Client: A phenylalanine on one of the target's helices has several binder side chains gathered around it. The target is a phospholipase/carboxylesterase/thioesterase domain-containing protein from the Terrabacteria group.

Target sequence: MPTLSLVHITQPPRKALQTASPLLLLLHGVGSHEGDLVQLAPFLDGRFFVISARAPVTLAPGMYAWFEVQLDPVRPIINPQQAESSRIRLVGFIDEAIETYRLDPSRVYLMGFSQGAIMSLSVALTRPEKVAGIVAMSGRILPEIAPMIASPKALRGLPIFVAHGTEDQILPVHHGRAARDLLQRLPVALT

My starting minibinder, 64 residues long: MTAKERAEYTVKLLRLYLPEDNKEANEVMDKMLTEDMTEEKLEKYGEELRKIMKKVYAPVLGNF

Here is the predicted structure of the unmutated complex.
């Protein structure tokens, strides 16, 4: 495996194209690892070059995060510097992956769960030119990215799928509704 | 892992990544949890779920 700025697993397309392959980049949730989401690959279109990336913060062996969350009796407190560092690293990693694996830079898709969905939204909304669309499962939009959200012109028509699974009844549902409300005010192609 | 254990793991994973109210997917996953599982059934149900996933995400992932 080539060494890039994030540890990762690749799954080459099952149905290789004559041209550069589209990239599907899978971003796991807090306390998970790159082996978790790669198991979705058989259920996704066989033309994708699939990459499952390990988040850069080590919580414990086999447990990684895009940013740490400090427990608080009222609500969790995120580490905003780590979240911003991870956003920048993901943008750079996309460029590295395209070059290294000879992928199609116009067909890059992110698919994330929990923190991975948060990171997918953060990358797509601040750097929409880097992605062709995202799937964000159980994520939210960090207020820290608000000053960096791209112009309406840059966001117009960007495909964004937002959904919530039934994980914990307390946090996931209300975060999905808040993210959907904000996205509805942007000219993205929201599903 | 046995075929049954793999089916249970697959259902657990996909329930995180599919809309909970998708009746077509839920029907397939219920079969995977209740039937005696073989490698052939896993392949069959996996293909059905792949087609469902393709339809669910088509608006974003481009209908390949």
């Amino acid at each position: 495996m080539p060494t890039l700025s994030l540890v990762h697993i690749t799954q080459p397309p099952r149905k290789a194209l004559q041209t550069a392959s589209p990239l599907l980049l899978l971003l796991h949730g807090v306390g998970s690892h790159e082996g978790d989401l790669v198991q979705l690959a058989p259920f996704l279109d066989g033309r994708f070059f699939v990459i499952s990336a390990r988040a850069p913060v080590t919580l414990a062996p086999g447990m990684y995060a895009w940013f740490e969350v400090q427990l608080d009796p009222v609500r969790p407190i995120i580490n905003p510097q780590q979240a911003e560092s991870s956003r920048i690293r993901l943008v750079g990693f996309i460029d590295e992956a395209i070059e290294t694996y000879r992928l199609d830079p116009s067909r890059v898709y992110l698919m994330g769960f929990s923190q991975g969905a948060i990171m997918s939204l953060s990358v797509a909304l601040t750097r929409p030119e880097k992605v062709a669309g995202i799937v964000a499962m159980s994520g939210r939009i960090l207020p820290e990215i608000a000053p960096m959200i791209a112009s309406p012109k840059a966001l117009r028509g960007l495909p964004i799928f937002v959904a919530h699974g039934t994980e914990d009844q307390i946090l996931p549902v209300h975060h999905g509704r808040a993210a959907r409300d904000l996205l509805q005010r942007l000219p993205v192609a929201l599903t | 892992m046995t075929a049954k254990e793999r089916a249970e793991y697959t259902v657990k994973l996909l329930r995180l990544y599919l809309p909970e109210d998708n009746k077509e997917a839920n029907e397939v996953m219920d079969k995977m949890l209740t039937e005696d599982m073989t490698e052939e059934k896993l392949e069959k149900y996996g293909e059905e779920l792949r087609k469902i996933m393709k339809k669910v995400y088509a608006p974003v992932l481009g209908n390949f």

Consultant: That is the target's Phe43, contacted from the binder's first and third helices. The site also includes strands and loops. All structures and outcomes here are computed predictions about the interface, not measurements.

Client: Would E20R strengthen the binder's grip?

Consultant: No, predicted binding stays roughly where it was. The binder's Glu20, in a loop, rests against target Thr166. Arginine keeps that contact, adds Gly165 and forms a backbone-to-backbone hydrogen bond with His164. Such a bond needs no particular side chain, and charge seems to matter little here. Glu20 stays.

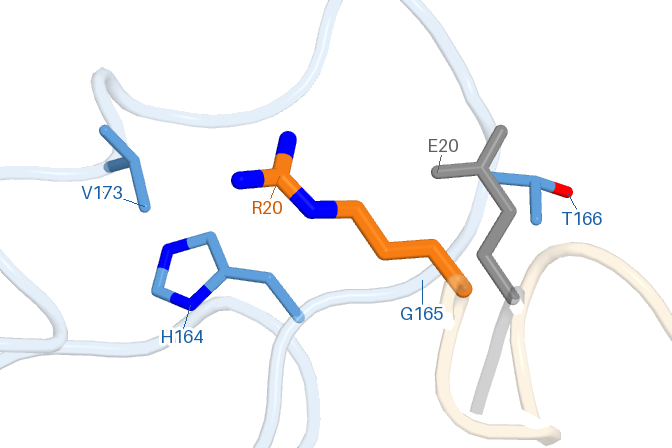
E20R beside target His164, Gly165 and Thr166, with the old side chain gray, the new one orange and target residues blue. These views use one predicted model apiece and draw its polar contacts as dashes; the discussion ignores those that don't recur across predictions.

Client: Evaluate the effect of Y17D on affinity.

Consultant: Predicted affinity decreases. Tyr17, on the binder's first helix, lies against target Leu37, Leu40 and Phe113. The mutant has no reliable modelled pose, but a short, charged side chain is probably a poor substitute for a ring in that oily pocket.

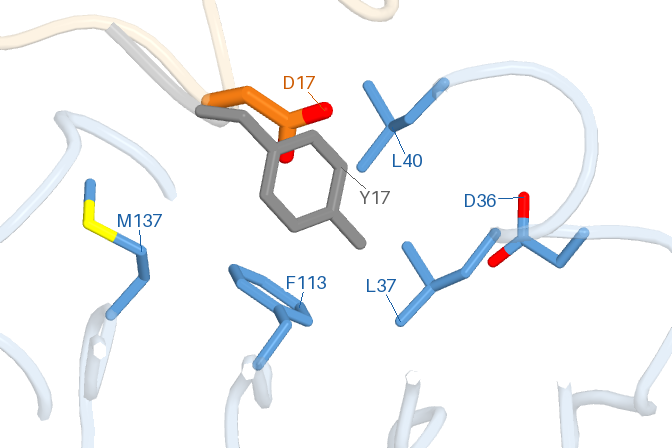
Y17D overlaid on the earlier pose, with target Leu37, Leu40 and Phe113.

Client: Before I order L14N, does it hurt binding?

Consultant: Yes, binding is predicted to suffer. Leu14, on the same helix, presses on target Phe43. With asparagine the binder's placement becomes uncertain; presumably a polar amide covers the ring less well.

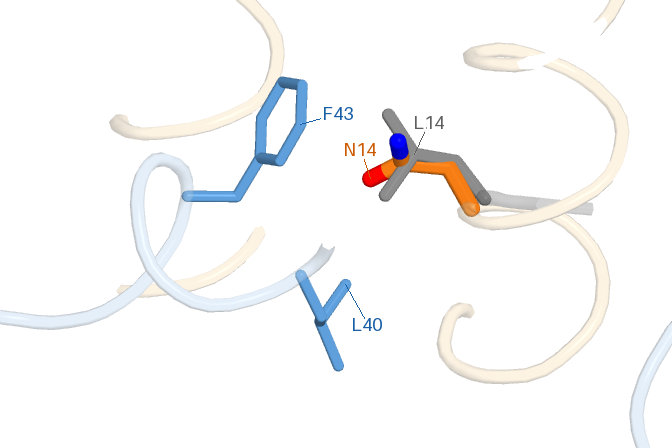
L14N near target Leu40 and Phe43.

Client: Does P59K make the binder stick better?

Consultant: No, modelled binding is about the same. Pro59, in the binder's third helix, contacts target Thr191, while lysine only grazes that residue and Pro159. This contact appears to contribute little. Pro59 stays.

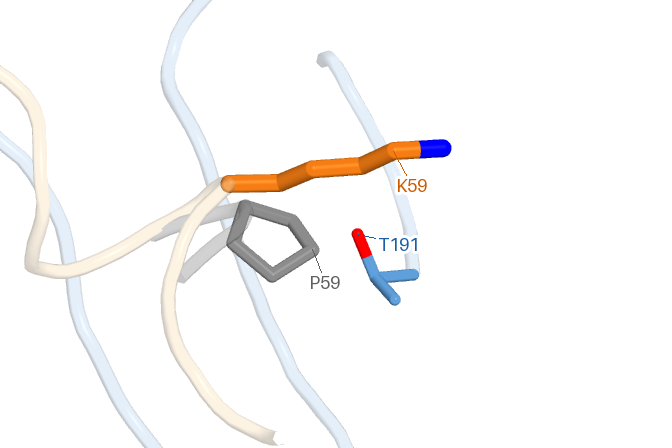
P59K beside target Thr191.

Client: Would L14I with P59E tighten the grip?

Consultant: No, the predicted grip weakens. Leu14 against target Phe43 and Pro59 against Thr191 give way to a complex that cannot be placed with confidence. Isoleucine branches near the backbone and may fit less well, but glutamate could also be responsible. I keep neither.

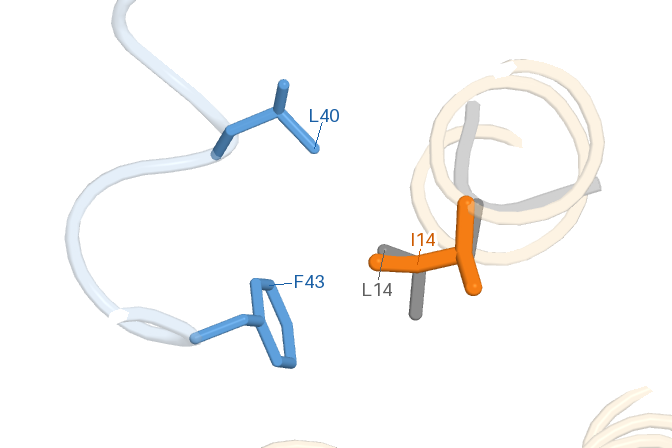
L14I, one of the paired substitutions, near target Leu40 and Phe43.

Client: What does R50Q do to affinity?

Consultant: Nothing discernible in the prediction. Arg50, on the binder's third helix, leans on target Phe43. Glutamine does too, and adds a hydrogen bond to the backbone of Pro42. An exposed hydrogen bond often just replaces one with water, which may explain the tie. Arg50 stays.

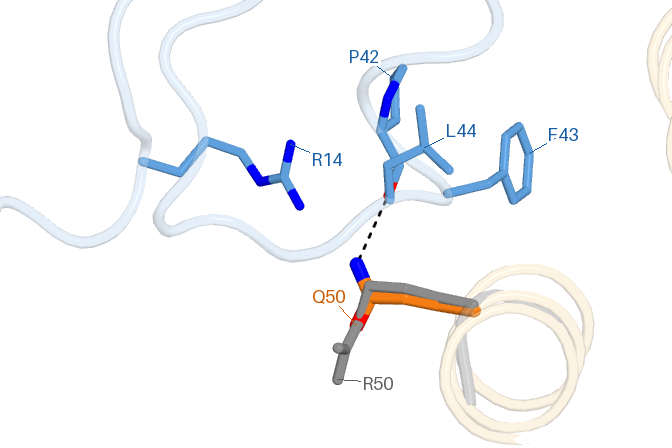
R50Q with target Pro42, Phe43 and Leu44.

Client: Is L61V going to hurt binding?

Consultant: Yes, it is expected to. Leu61, late in the binder's third helix, nestles among target Phe48, Tyr109 and Val135. The mutant yields no dependable pose. Valine is also hydrophobic, so I suspect it lacks the reach or shape for this hollow.

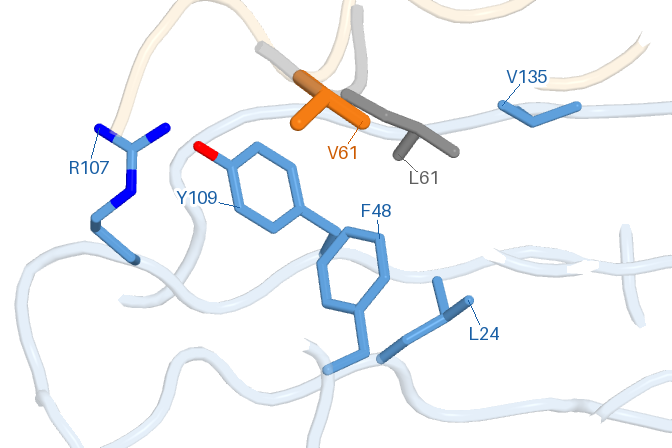
L61V among target Phe48, Tyr109 and Val135.

Client: In your view, does F64V help it stick?

Consultant: Yes, it improves predicted binding. The binder's terminal Phe64 contacts target Pro22, Arg47, Phe48 and Arg107. Valine trades Arg107 for Tyr109, and its backbone hydrogen bonds to Arg47. The smaller side chain may let the tail settle closer. This mutant becomes the working design.

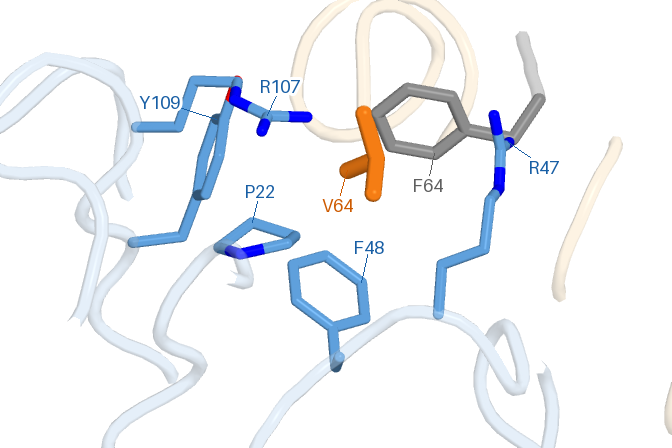
F64V, with the old binder overlaid on the new pose, near target Pro22, Arg47, Phe48 and Tyr109.

Client: Would adding L18Q strengthen the hold?

Consultant: No, the predicted hold is far weaker. Leu18, in the loop after the binder's first helix, only brushes target Met137 and Gly165, and the mutant has no trustworthy pose. Such light contacts don't explain so large a loss; leucine may help shape the loop.

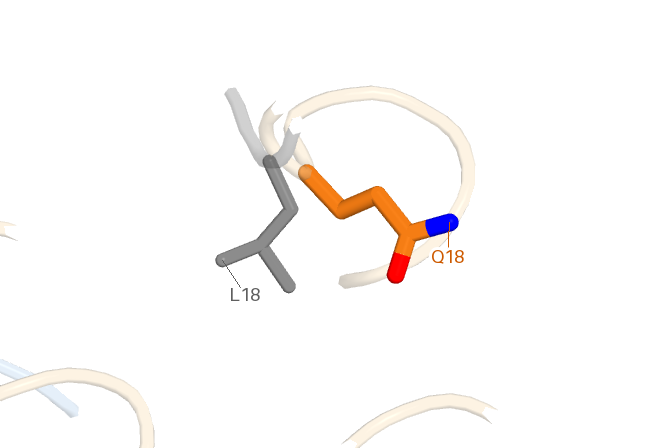
L18Q, with no target residue close enough to be drawn.

Client: Assess L16R together with Y17W.

Consultant: Computed affinity increases. The binder's Leu16 contacts target Phe113 and Glu167; arginine keeps Phe113, leaves Glu167 and forms a salt bridge with Asp36. Tyr17 by now touches target Leu37, Leu40, Met111, Phe113 and Met137, and tryptophan adds Gly112. Charge pairing and fuller packing could both help, but I cannot divide the credit. Both join Val64 in the working design.

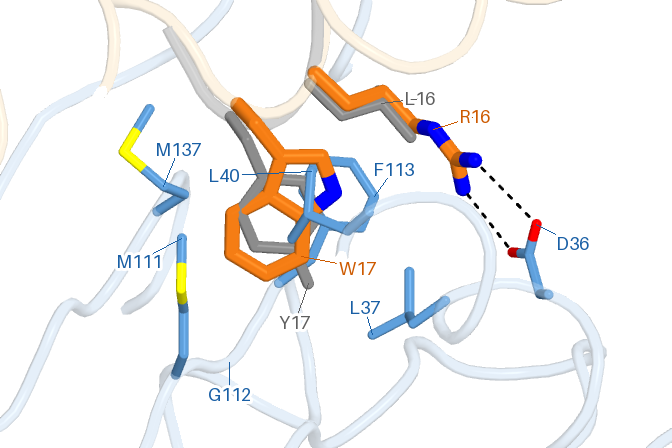
L16R and Y17W with target Asp36, Leu37, Leu40, Met111 and Phe113.

Client: Before L14A with R50Q goes on the order sheet, does the pair hurt?

Consultant: Yes, modelled binding suffers. Unlike Leu14, alanine makes no lasting target contact. Gln50 keeps Arg50's contact with target Phe43 and again bonds to the Pro42 backbone. The binder's Leu49 leaves Phe43, while Leu13 gains it and Leu61 gains Val135. Since R50Q alone is about neutral in the starting design, losing Leu14 is the likelier cause. Neither carries forward.

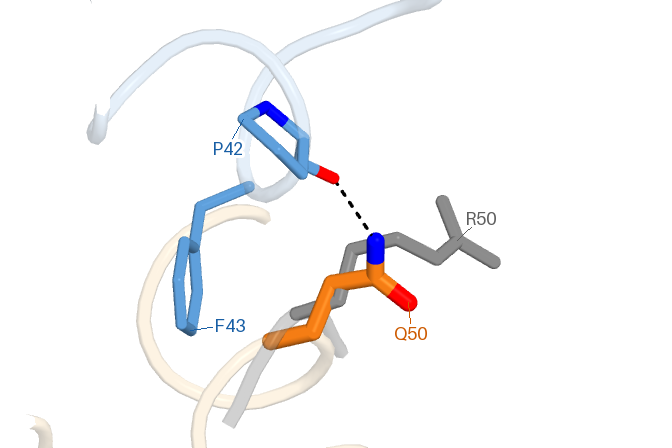
R50Q, one of the paired substitutions, beside target Pro42 and Phe43.

Client: Does V60A with N63R make it stick better?

Consultant: No, predicted binding is worse. The binder's Val60 sits on the target's strands, touching Gly133, Ile134, Val135, Pro159, Ile160 and Phe161; alanine retains only Phe161. In the binder's tail, Asn63 skims target Arg107 and Tyr109, whereas arginine finds no stable partner. Binder Lys54 gains a salt bridge with target Asp45, and Leu61 gains Val135, without making up the difference. Lost packing is a plausible cause, though untested alone. Both substitutions are dropped.

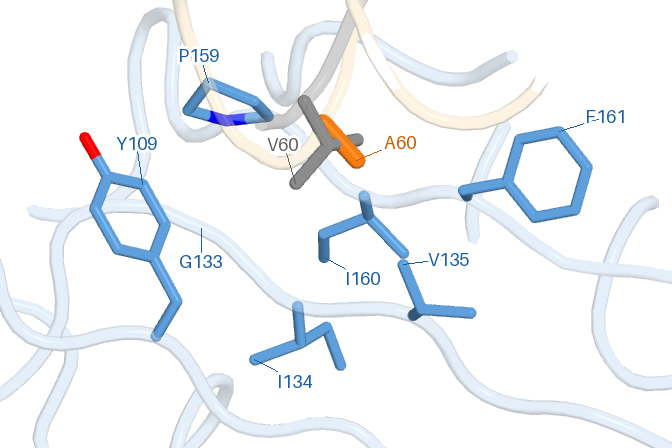
V60A, one of the paired substitutions, over target Val135, Pro159 and Phe161.

Client: Would L18R firm up the grip?

Consultant: No, it weakens in the prediction. Leu18 lightly touches target Met137, His164 and Gly165, while arginine lies against Phe161. The binder's Lys54 pairs with target Asp45, but its Glu20 loses Thr166. As with glutamine, a polar replacement may unsettle the loop. Leu18 stays.

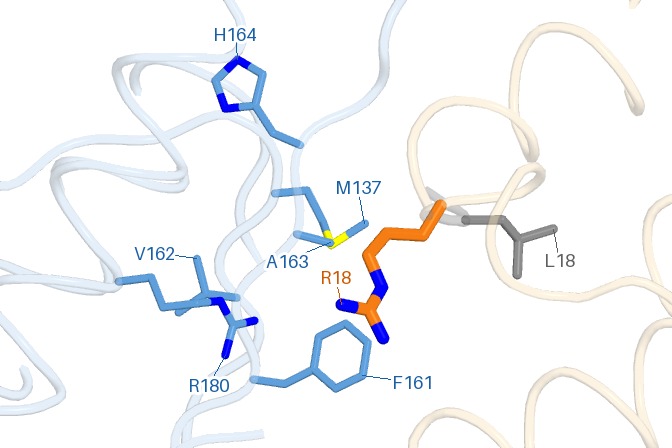
L18R near target Met137, Phe161 and His164.

Client: Evaluate L49E for affinity.

Consultant: Expected affinity decreases. Leu49, on the binder's third helix, touches target Phe43, and so does glutamate, so the contacts alone don't explain it. A carboxylate beside that nonpolar ring probably pays for shedding water. Leu49 stays.

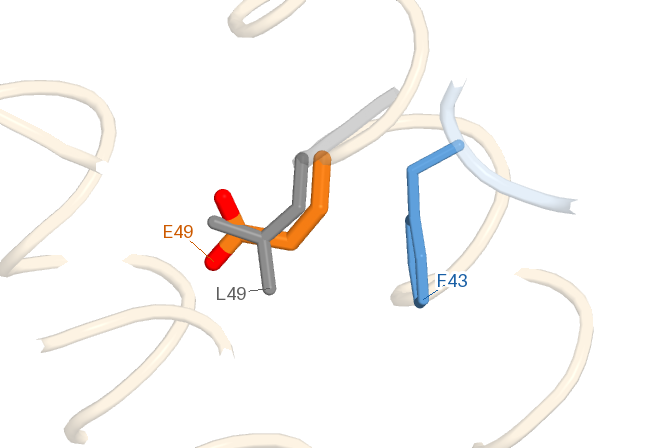
L49E beside target Phe43.

Client: If I order W17F, does binding suffer?

Consultant: No, it is predicted to help. The binder's Phe17 touches the same target residues as tryptophan: Leu37, Leu40, Met111, Gly112, Phe113 and Met137. Nearby, binder Pro19 gains contact with target Phe161. A compact, wholly nonpolar ring may fit more comfortably and let the following loop settle. This becomes the working design.

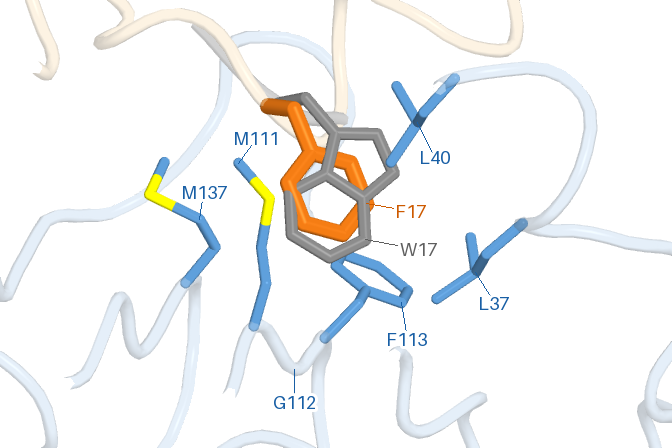
W17F among target Leu37, Leu40, Met111, Phe113 and Met137.

Client: Which design comes out best overall?

Consultant: That one, carrying L16R, Y17F and F64V relative to the start. Its predicted binding is far better than the starting design's, and its interface is modelled with confidence.

Final sequence: MTAKERAEYTVKLLRRFLPEDNKEANEVMDKMLTEDMTEEKLEKYGEELRKIMKKVYAPVLGNV

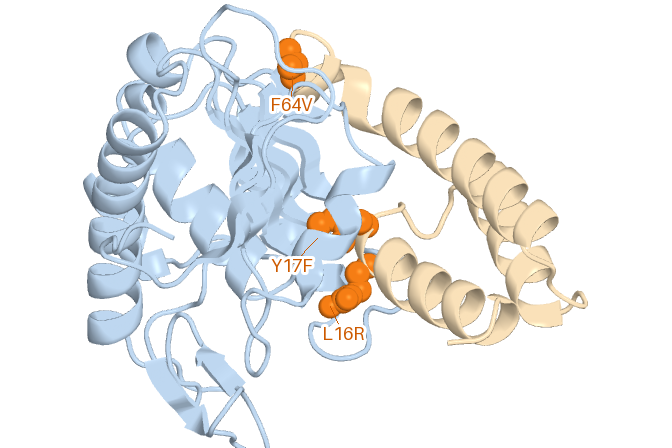
The final complex, with the target pale blue, the binder pale orange and side chains that differ from the start as orange spheres.

Client: What does this target want from a binder?

Consultant: The predictions favor well-fitted hydrophobic side chains. Binder position 17 wants an aromatic ring in the pocket around target Leu40 and Phe113, with phenylalanine preferred to tryptophan. Keep Leu14 and Leu49 against target Phe43, Leu61 against Phe48 and Tyr109, and probably Val60 on the strands. At the tail, valine suits position 64 better than phenylalanine. Arg16 offers target Asp36 a salt bridge, although its separate contribution is unknown.

Positions 20, 50 and 59 each tolerate a polar substitution without predicted gain. Avoid polar or charged replacements at 14, 17, 18 and 49, and shortening Leu61. Leu18 is worth keeping even though it hardly meets the target.